# Minibinder against a bacterial cold-shock protein

Target, a cold-shock protein from bacteria (possibly one domain of it): MVVGKVKWFNESKGYGFIQQEENERDIFVHYSDIEGDGFRTLNEGDSVEFEPIEGPKGLQAKNVRKV

Starting binder, 90 residues: SDYYVYKALLYVFESLLYDIREAVKDDKEVLKEVEDMIDFIKQIHNKPPSKANINKILSFLDKIRPVLIKYNRPDLVKDVDNVKSVLLKQ

Computed backbone of the complex, before any changes:
Amino acid sequence: MVVGKVKWFNESKGYGFIQQEENERDIFVHYSDIEGDGFRTLNEGDSVEFEPIEGPKGLQAKNVRKV
Amino acid sequence: SDYYVYKALLYVFESLLYDIREAVKDDKEVLKEVEDMIDFIKQIHNKPPSKANINKILSFLDKIRPVLIKYNRPDLVKDVDNVKSVLLKQ
């Protein structure tokens, strides 16, 4: 797990980017990979933990949770 | 530039282009420009980042932004600015 801050998140489309703190990479996040019950969304500036995973469409954040 | 970040961004940009295409569907000149950019993105999806390709995308984003304001689409203007914010780091 790594830590980052939400750069931006589009609630209507359900995706955005998280800036990883250690290396400042911008990592794609989809709402289906945000952990928790109910409405899965993020806000600009939220601190999160996540697992960066390389997939067929590039680098993605998995198991995203607010910290 | 970071290839895996760039690759993810290209898919996000392609999704945005389809929304822009719907928003400008009655403007034949702009519609052609949007459709040409969609074809371009499809051609470069599997290629590493290049300065020329990044600059072409940035130029399109700058050109389309005032058009989206004209069509009263602040939601798409924000999407353009969001994509640009990631692309400028490449």

The structures and outcomes on this page are all computed predictions of binding; none was measured in an assay.

## Helix 1 and the target's aromatic residues

The first mutant carried V to W at position 12 of the binder, in helix 1. The predicted effect was strongly negative, and the starting design remained the current lead. V12 had rested on three aromatic residues of the target: Y15, F17 and F28. With tryptophan there, the model could not settle on a trustworthy placement of the binder, so there are no new contacts to compare. A likely reason is size: tryptophan is much larger than valine, and the space facing those rings may not have held it.

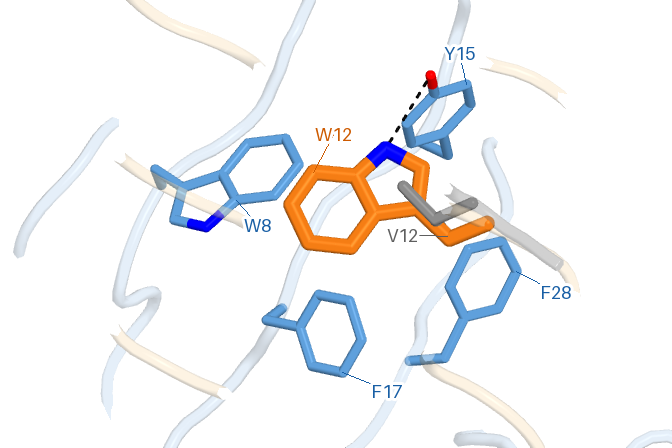
V12W on the binder, with the old side chain in gray, the new one in orange and the target's W8, Y15, F17 and F28 in blue. Only one of the repeated predictions is pictured each time, with dashes for its possible hydrogen bonds; the description keeps to bonds found in a majority of the models.

The next mutant changed the same residue, V to E at position 12. The predicted effect was again strongly negative, and the replacement was dropped. Once more the model gave no placement worth trusting. Valine is nonpolar and suits an aromatic surrounding. Glutamate brings a negative charge to the same spot, and that mismatch probably accounts for the result.

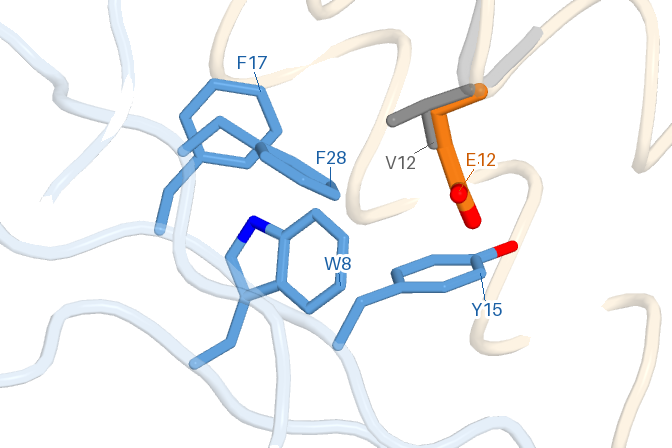
V12E laid onto the earlier design's pose, with the target's W8, Y15, F17 and F28.

Another mutant had L to Y at position 9, one turn before V12 on helix 1. Its predicted effect was strongly negative, so the current lead did not change. L9 had lain against the target's F17. Y9 still did, and it added contact with the target's D26, including a hydrogen bond. Elsewhere, binder N82 lost its backbone hydrogen bond to the target's W8, and binder V86 came away from the target's K7 and F17. The larger tyrosine may have pushed helix 4 out of its place, which the new hydrogen bond did not make up for.

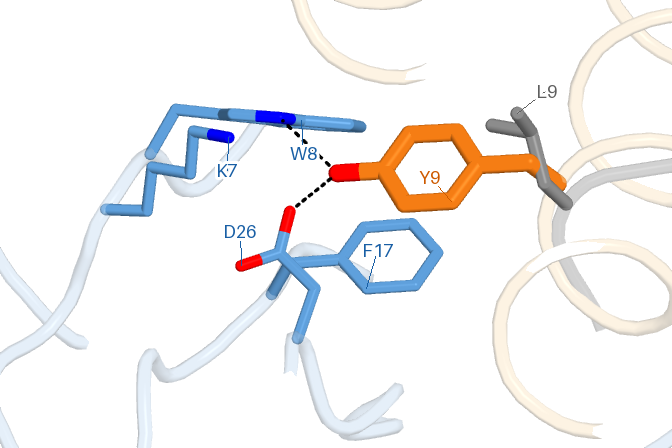
L9Y on the binder, with the target's K7, W8, F17 and D26.

## Helix 4 across the strands

Two replacements came together in the next mutant, both in helix 4: D to G at position 79 and V to I at position 86. The predicted effect was neutral, and the current lead was kept. D79 had made a hydrogen bond to the target's N10 and a salt bridge with its K13; G79, with no side chain to offer, made neither. I86 touched the same target residues as V86 had: K7, W8, F17 and D26. Binder S15 and S85 each picked up a hydrogen bond, to the target's Y15 and K7 respectively, which may have offset the loss. Since the pair was tried together, neither replacement can be called harmless by itself.

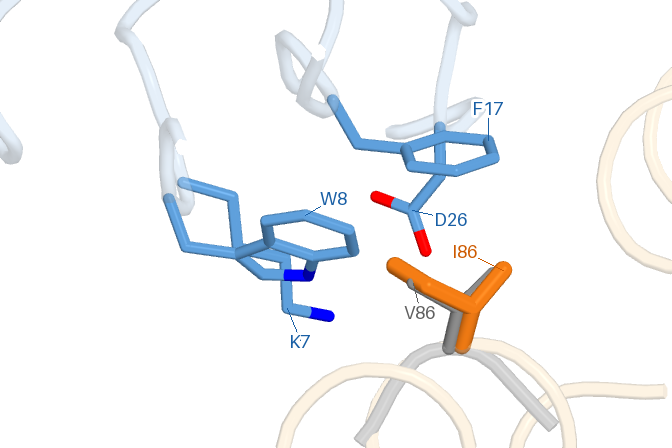
V86I on the binder, with the target's K7, W8, F17 and D26.

S to W at position 85, also in helix 4, was the next replacement. The predicted effect was negative, and the design was not carried forward. S85 had only brushed against the target's K7 and W8. W85 lay firmly against K7, but binder V86 lost its own contact with that lysine, and binder N82 lost its backbone hydrogen bond to the target's W8. The bulky ring probably gained its place at its neighbors' expense.

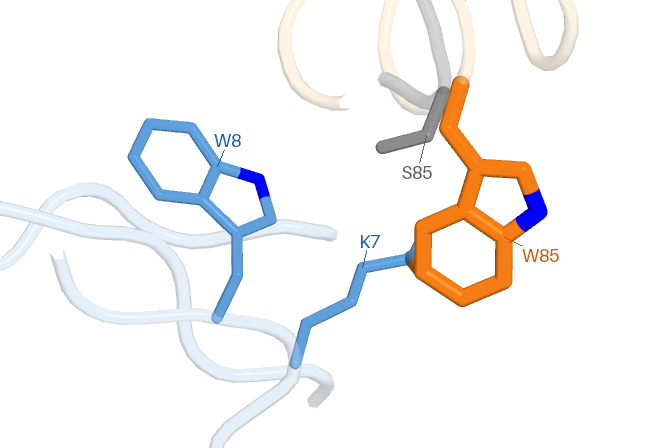
S85W on the binder, with the target's K7 and W8.

## The charged rim

The following mutant had D to N at position 2, in the loop ahead of helix 1. The predicted effect was negative, and the current lead stood. D2 had formed a salt bridge with the target's R25. N2 is similar in size but has no charge, and it kept only a glancing contact with that arginine. Binder S15 and S85 again gained hydrogen bonds, to the target's Y15 and K7, without rescuing the design. Losing the negative charge opposite R25 is the simplest explanation.

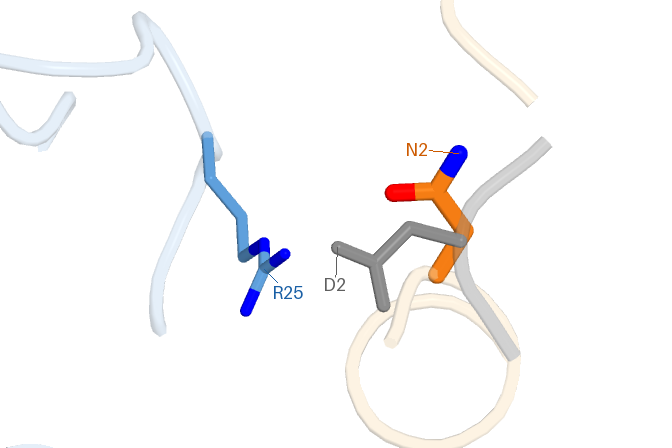
D2N on the binder, with the target's R25.

S to D at position 15, on helix 1, came next. The predicted effect was positive, and this mutant became the current lead. S15 had made only passing contact with the target's Y15. D15 rested on that tyrosine, formed a hydrogen bond to it, and added a salt bridge with the target's K13. As the only replacement in this mutant, it can be credited with the gain, most likely because it set a negative charge beside a positive one.

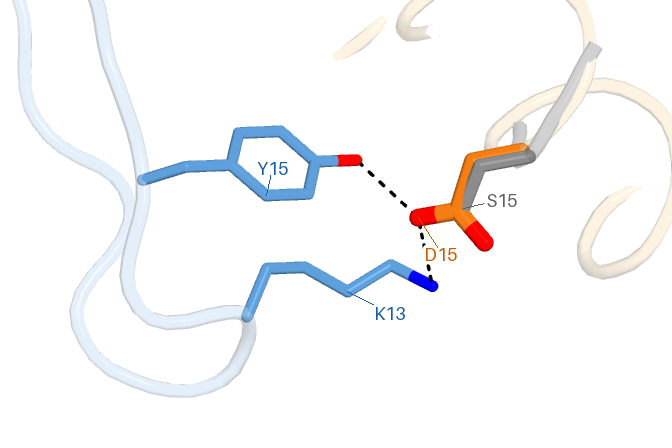
S15D on the binder, with the target's K13 and Y15.

The next mutant, built on the design with D15, combined S to V at position 1 with K to R at position 89. The predicted effect was strongly negative, and neither replacement was kept. Position 1, in the loop, had no steady contact with the target before or after. K89, in helix 4, had formed a salt bridge with the target's D26, lain against it, and made a hydrogen bond to the backbone of the target's E24. R89 kept that hydrogen bond but moved its salt bridge to E24 and let go of D26. Both side chains are positive, so charge alone does not explain the drop. The longer arginine may have fitted less well, though the pairing leaves this unproven.

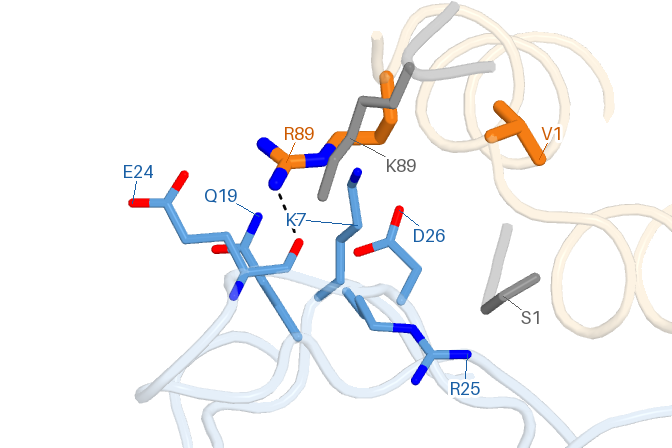
K89R and S1V on the binder, with the target's K7, Q19, E24, R25 and D26.

## Helix 1 beside the target's loop

Y to Q at position 4 and A to D at position 8, both on helix 1, were then tried together. The predicted effect was strongly negative, and the current lead was unchanged. Y4 had covered the target's E54, G58 and L59 and shared a backbone-to-backbone hydrogen bond with L59. Q4 lost the bond and the contact with E54. A8 had a backbone-to-backbone hydrogen bond with the target's K57; D8 gave that up and sat against the target's F17 and F28. Binder K7 also lost its contacts with the target's P56, K57 and G58. A charged aspartate facing two aromatic rings is a plausible cause, but the loss of Y4 may have mattered as much.

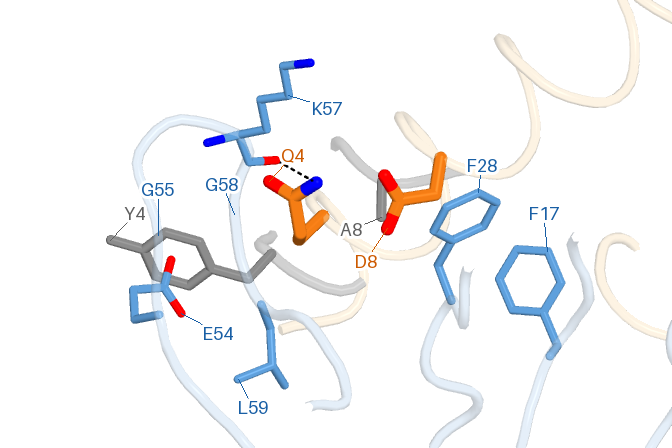
Y4Q and A8D on the binder, with the target's F17, F28, E54, G55, K57, G58 and L59.

The next mutant had I to V at position 69, in helix 3. The predicted effect was neutral, and the current lead stayed in place. Neither side chain had a steady contact with the target. The two are also close in size and both nonpolar, so little change would be expected.

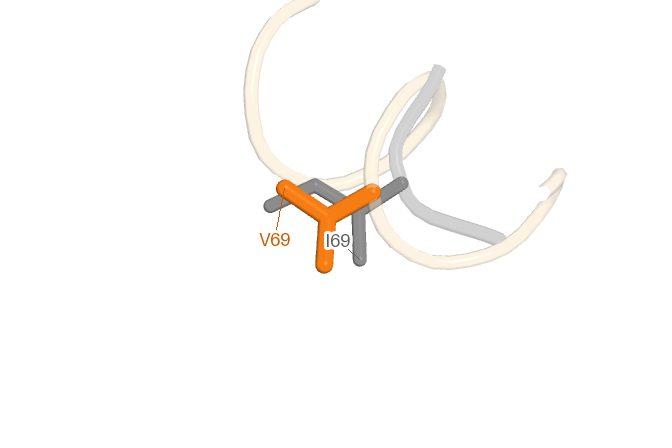
I69V on the binder, with no target residue close enough to be drawn.

## Helices 1 and 4 together

Two valines were replaced in the following mutant: V to I at position 12 and V to I at position 86. The predicted effect was strongly negative, and both were discarded. I12 still met the target's Y15, F17 and F28, and I86 even gained contact with the target's W8. The losses were elsewhere: binder Y4 lost its backbone hydrogen bond with the target's L59, and binder K7 lost its contacts with P56 and K57. The extra bulk of isoleucine at position 12 may have shifted helix 1. V86I had been part of a neutral pair earlier, which makes position 12 the likelier source of trouble without settling it.

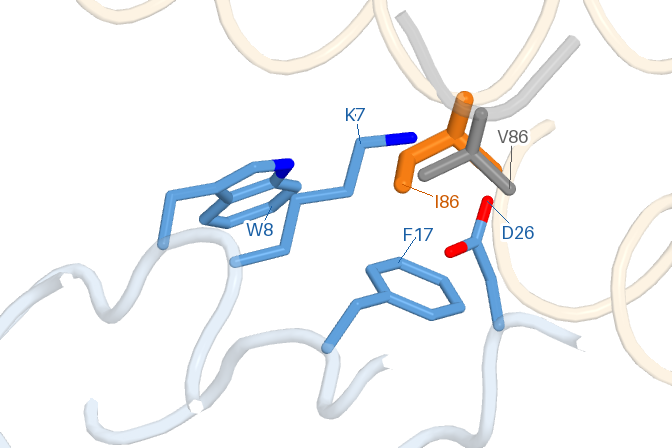
V86I on the binder, with the target's K7, W8, F17 and D26.

D to Q at position 15 and K to N at position 89 made up the next mutant. The predicted effect was negative, and the current lead held. Q15 lost the salt bridge with the target's K13 and the hydrogen bond to its Y15, keeping only a light touch on the tyrosine. N89 still bonded to the backbone of the target's E24 and replaced the salt bridge with D26 by a hydrogen bond. Both replacements removed a charge that had faced its opposite on the target, which probably explains the drop, though not how much each contributed.

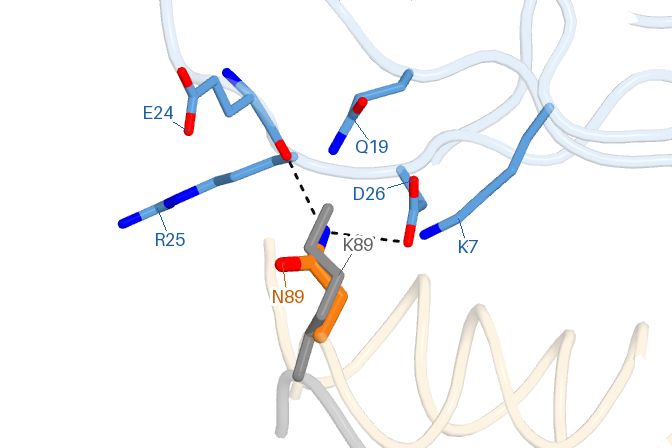
K89N on the binder, with the target's K7, Q19, E24, R25 and D26.

Another pair followed on helix 1: L to A at position 9 and Y to P at position 11. The predicted effect was positive, and the double mutant became the current lead. On paper it gave up contacts. A9 hardly reached the target's F17, P11 no longer touched the target's K57, and binder A8 lost its backbone hydrogen bond with K57. In return, D15 settled against the target's K13, and binder S85 gained a backbone hydrogen bond to the target's K7. These changes do not clearly explain the gain, and proline usually disturbs a helix, which makes it more surprising. The two replacements were never separated.

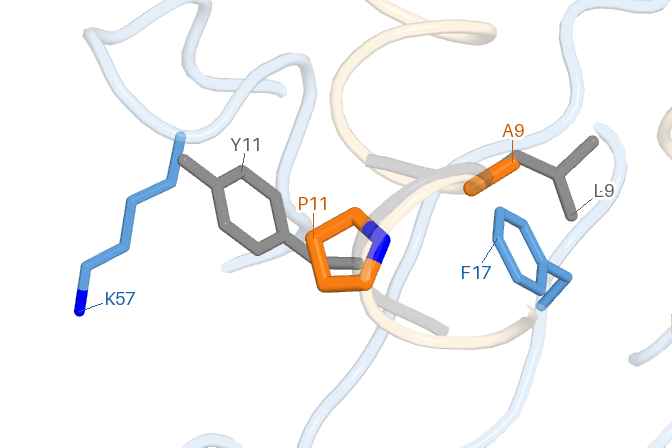
L9A and Y11P on the binder, with the target's F17 and K57.

## Helices 2 and 3 and the loop at position 50

H to A at position 45, in helix 2, was next combined with I to V at position 69, in helix 3. The predicted effect was neutral, and the current lead was retained. Neither position had a steady contact with the target before or after. Binder V86 gained contact with the target's W8, with no visible benefit.

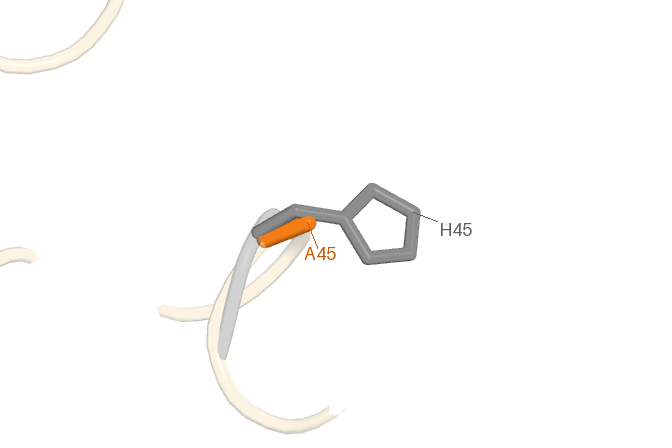
H45A on the binder, with no target residue close enough to be drawn.

The next mutant had S to T at position 50, in a loop. Its predicted effect was neutral as well, and it was not carried forward. Serine and threonine are both small and polar, and neither met the target here.

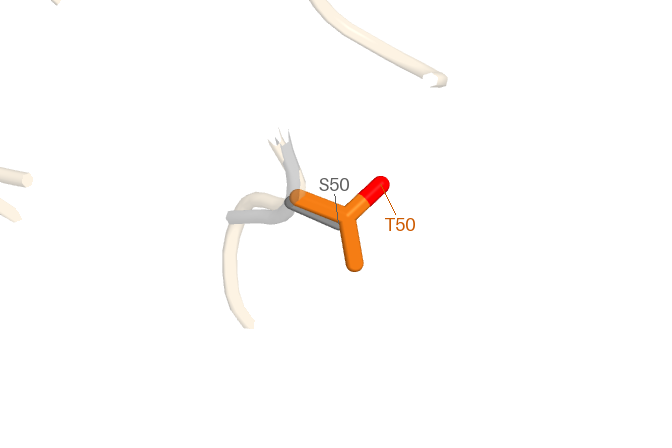
S50T on the binder, with no target residue close enough to be drawn.

I to V at position 69 was then tried alone on the newer lead. The predicted effect was neutral, as it had been on the earlier one, and the lead did not change. The position remained out of the target's reach.

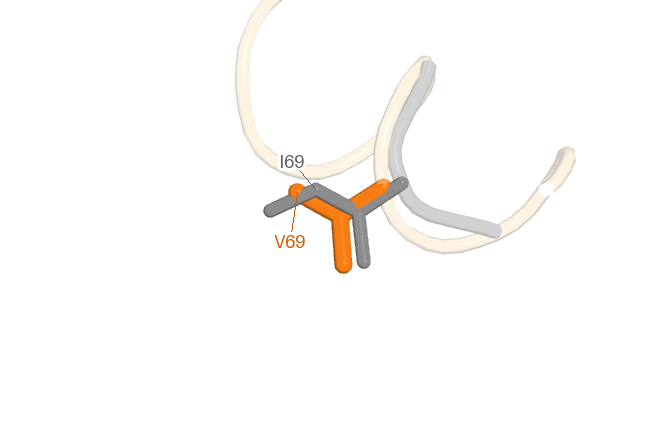
I69V on the binder, with no target residue close enough to be drawn.

## The start of helix 1

The next mutant had A to V at position 8. The predicted effect was strongly negative, and the current lead was kept. A8 had rested on the target's G58. V8 touched G58, F17 and F28, so it gained contact locally. Meanwhile binder Y4 lost its backbone hydrogen bond with the target's L59, and both Y4 and binder K7 came away from G58. The added bulk probably pushed this end of the helix off the target's loop.

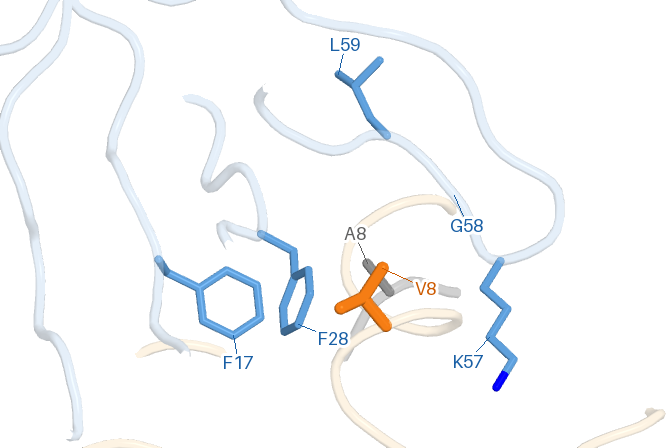
A8V on the binder, with the target's F17, F28, K57, G58 and L59.

D to W at position 2 and V to Y at position 5 were tried together next. The predicted effect was strongly negative, and the pair was rejected. W2 lost the salt bridge with the target's R25, and Y5 lost V5's contact with the target's D26. Neither new side chain found a steady contact, and binder Y4 again lost its backbone hydrogen bond with the target's L59. Two large rings in place of smaller side chains may have been too much for this end of the binder, but their shares cannot be told apart.

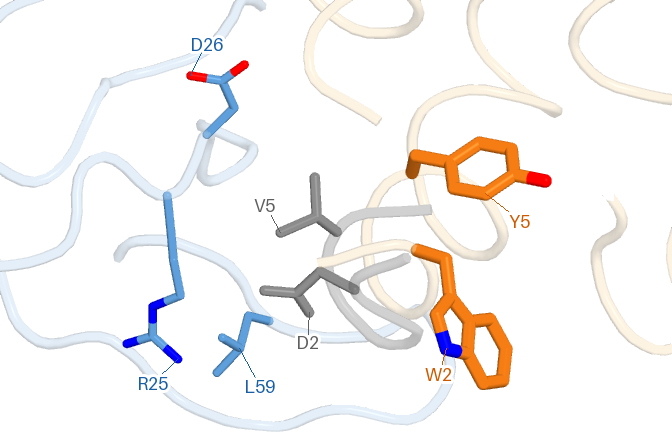
V5Y and D2W on the binder, with the target's R25, D26 and L59.

The best design overall was therefore the one carrying S15D, L9A and Y11P, with a large predicted improvement over the start: SDYYVYKAALPVFEDLLYDIREAVKDDKEVLKEVEDMIDFIKQIHNKPPSKANINKILSFLDKIRPVLIKYNRPDLVKDVDNVKSVLLKQ

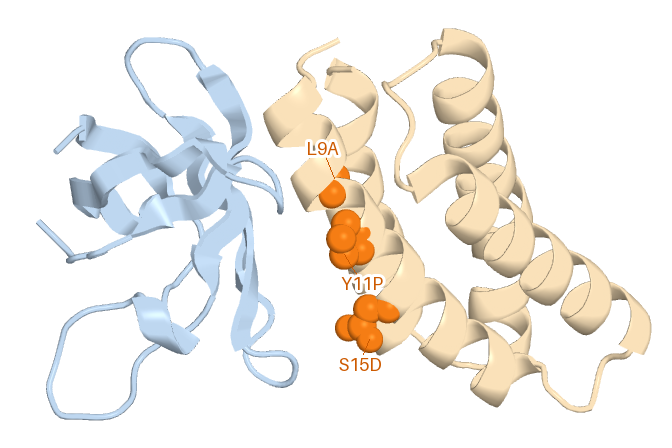
The whole final complex, with the target in pale blue, the binder in pale orange and the side chains that differ from the start as orange spheres.

## What this target wants from a binder

The predictions favor a small nonpolar side chain at position 12, facing the target's Y15, F17 and F28. Valine held that place. Tryptophan and glutamate each failed there alone, and isoleucine failed alongside V86I. Position 8 favors alanine: valine was strongly negative alone, and aspartate was too, in a pair. At position 9, tyrosine was harmful, while alanine belonged to a successful pair whose credit is shared with Y11P.

Around this core, the predictions favor charges that answer the target's own. An aspartate at position 15 suits K13 and Y15, and one at position 2 suits R25. A lysine at position 89 faces D26 and E24, but it was only ever replaced alongside another residue, so its importance is less certain. The contacts of D79 with N10 and K13 seem less critical, with the same caution.

Y4 and binder K7 lie along the target's loop from P56 to G58 and the neighboring L59, and N82 holds W8 through its backbone. These contacts were often disturbed in mutants that did worse, so they look worth protecting, although K7 and N82 were never replaced themselves. Bulk at position 85 is best avoided. Positions 45, 50 and 69 lie away from the target, and the mild replacements tried there made no predicted difference.

The broader lesson is that a new contact is not always a gain. Tyrosine at position 9, valine at 8 and tryptophan at 85 all touched more of the target, or touched it more firmly, and all were predicted to be worse, each with contacts lost elsewhere.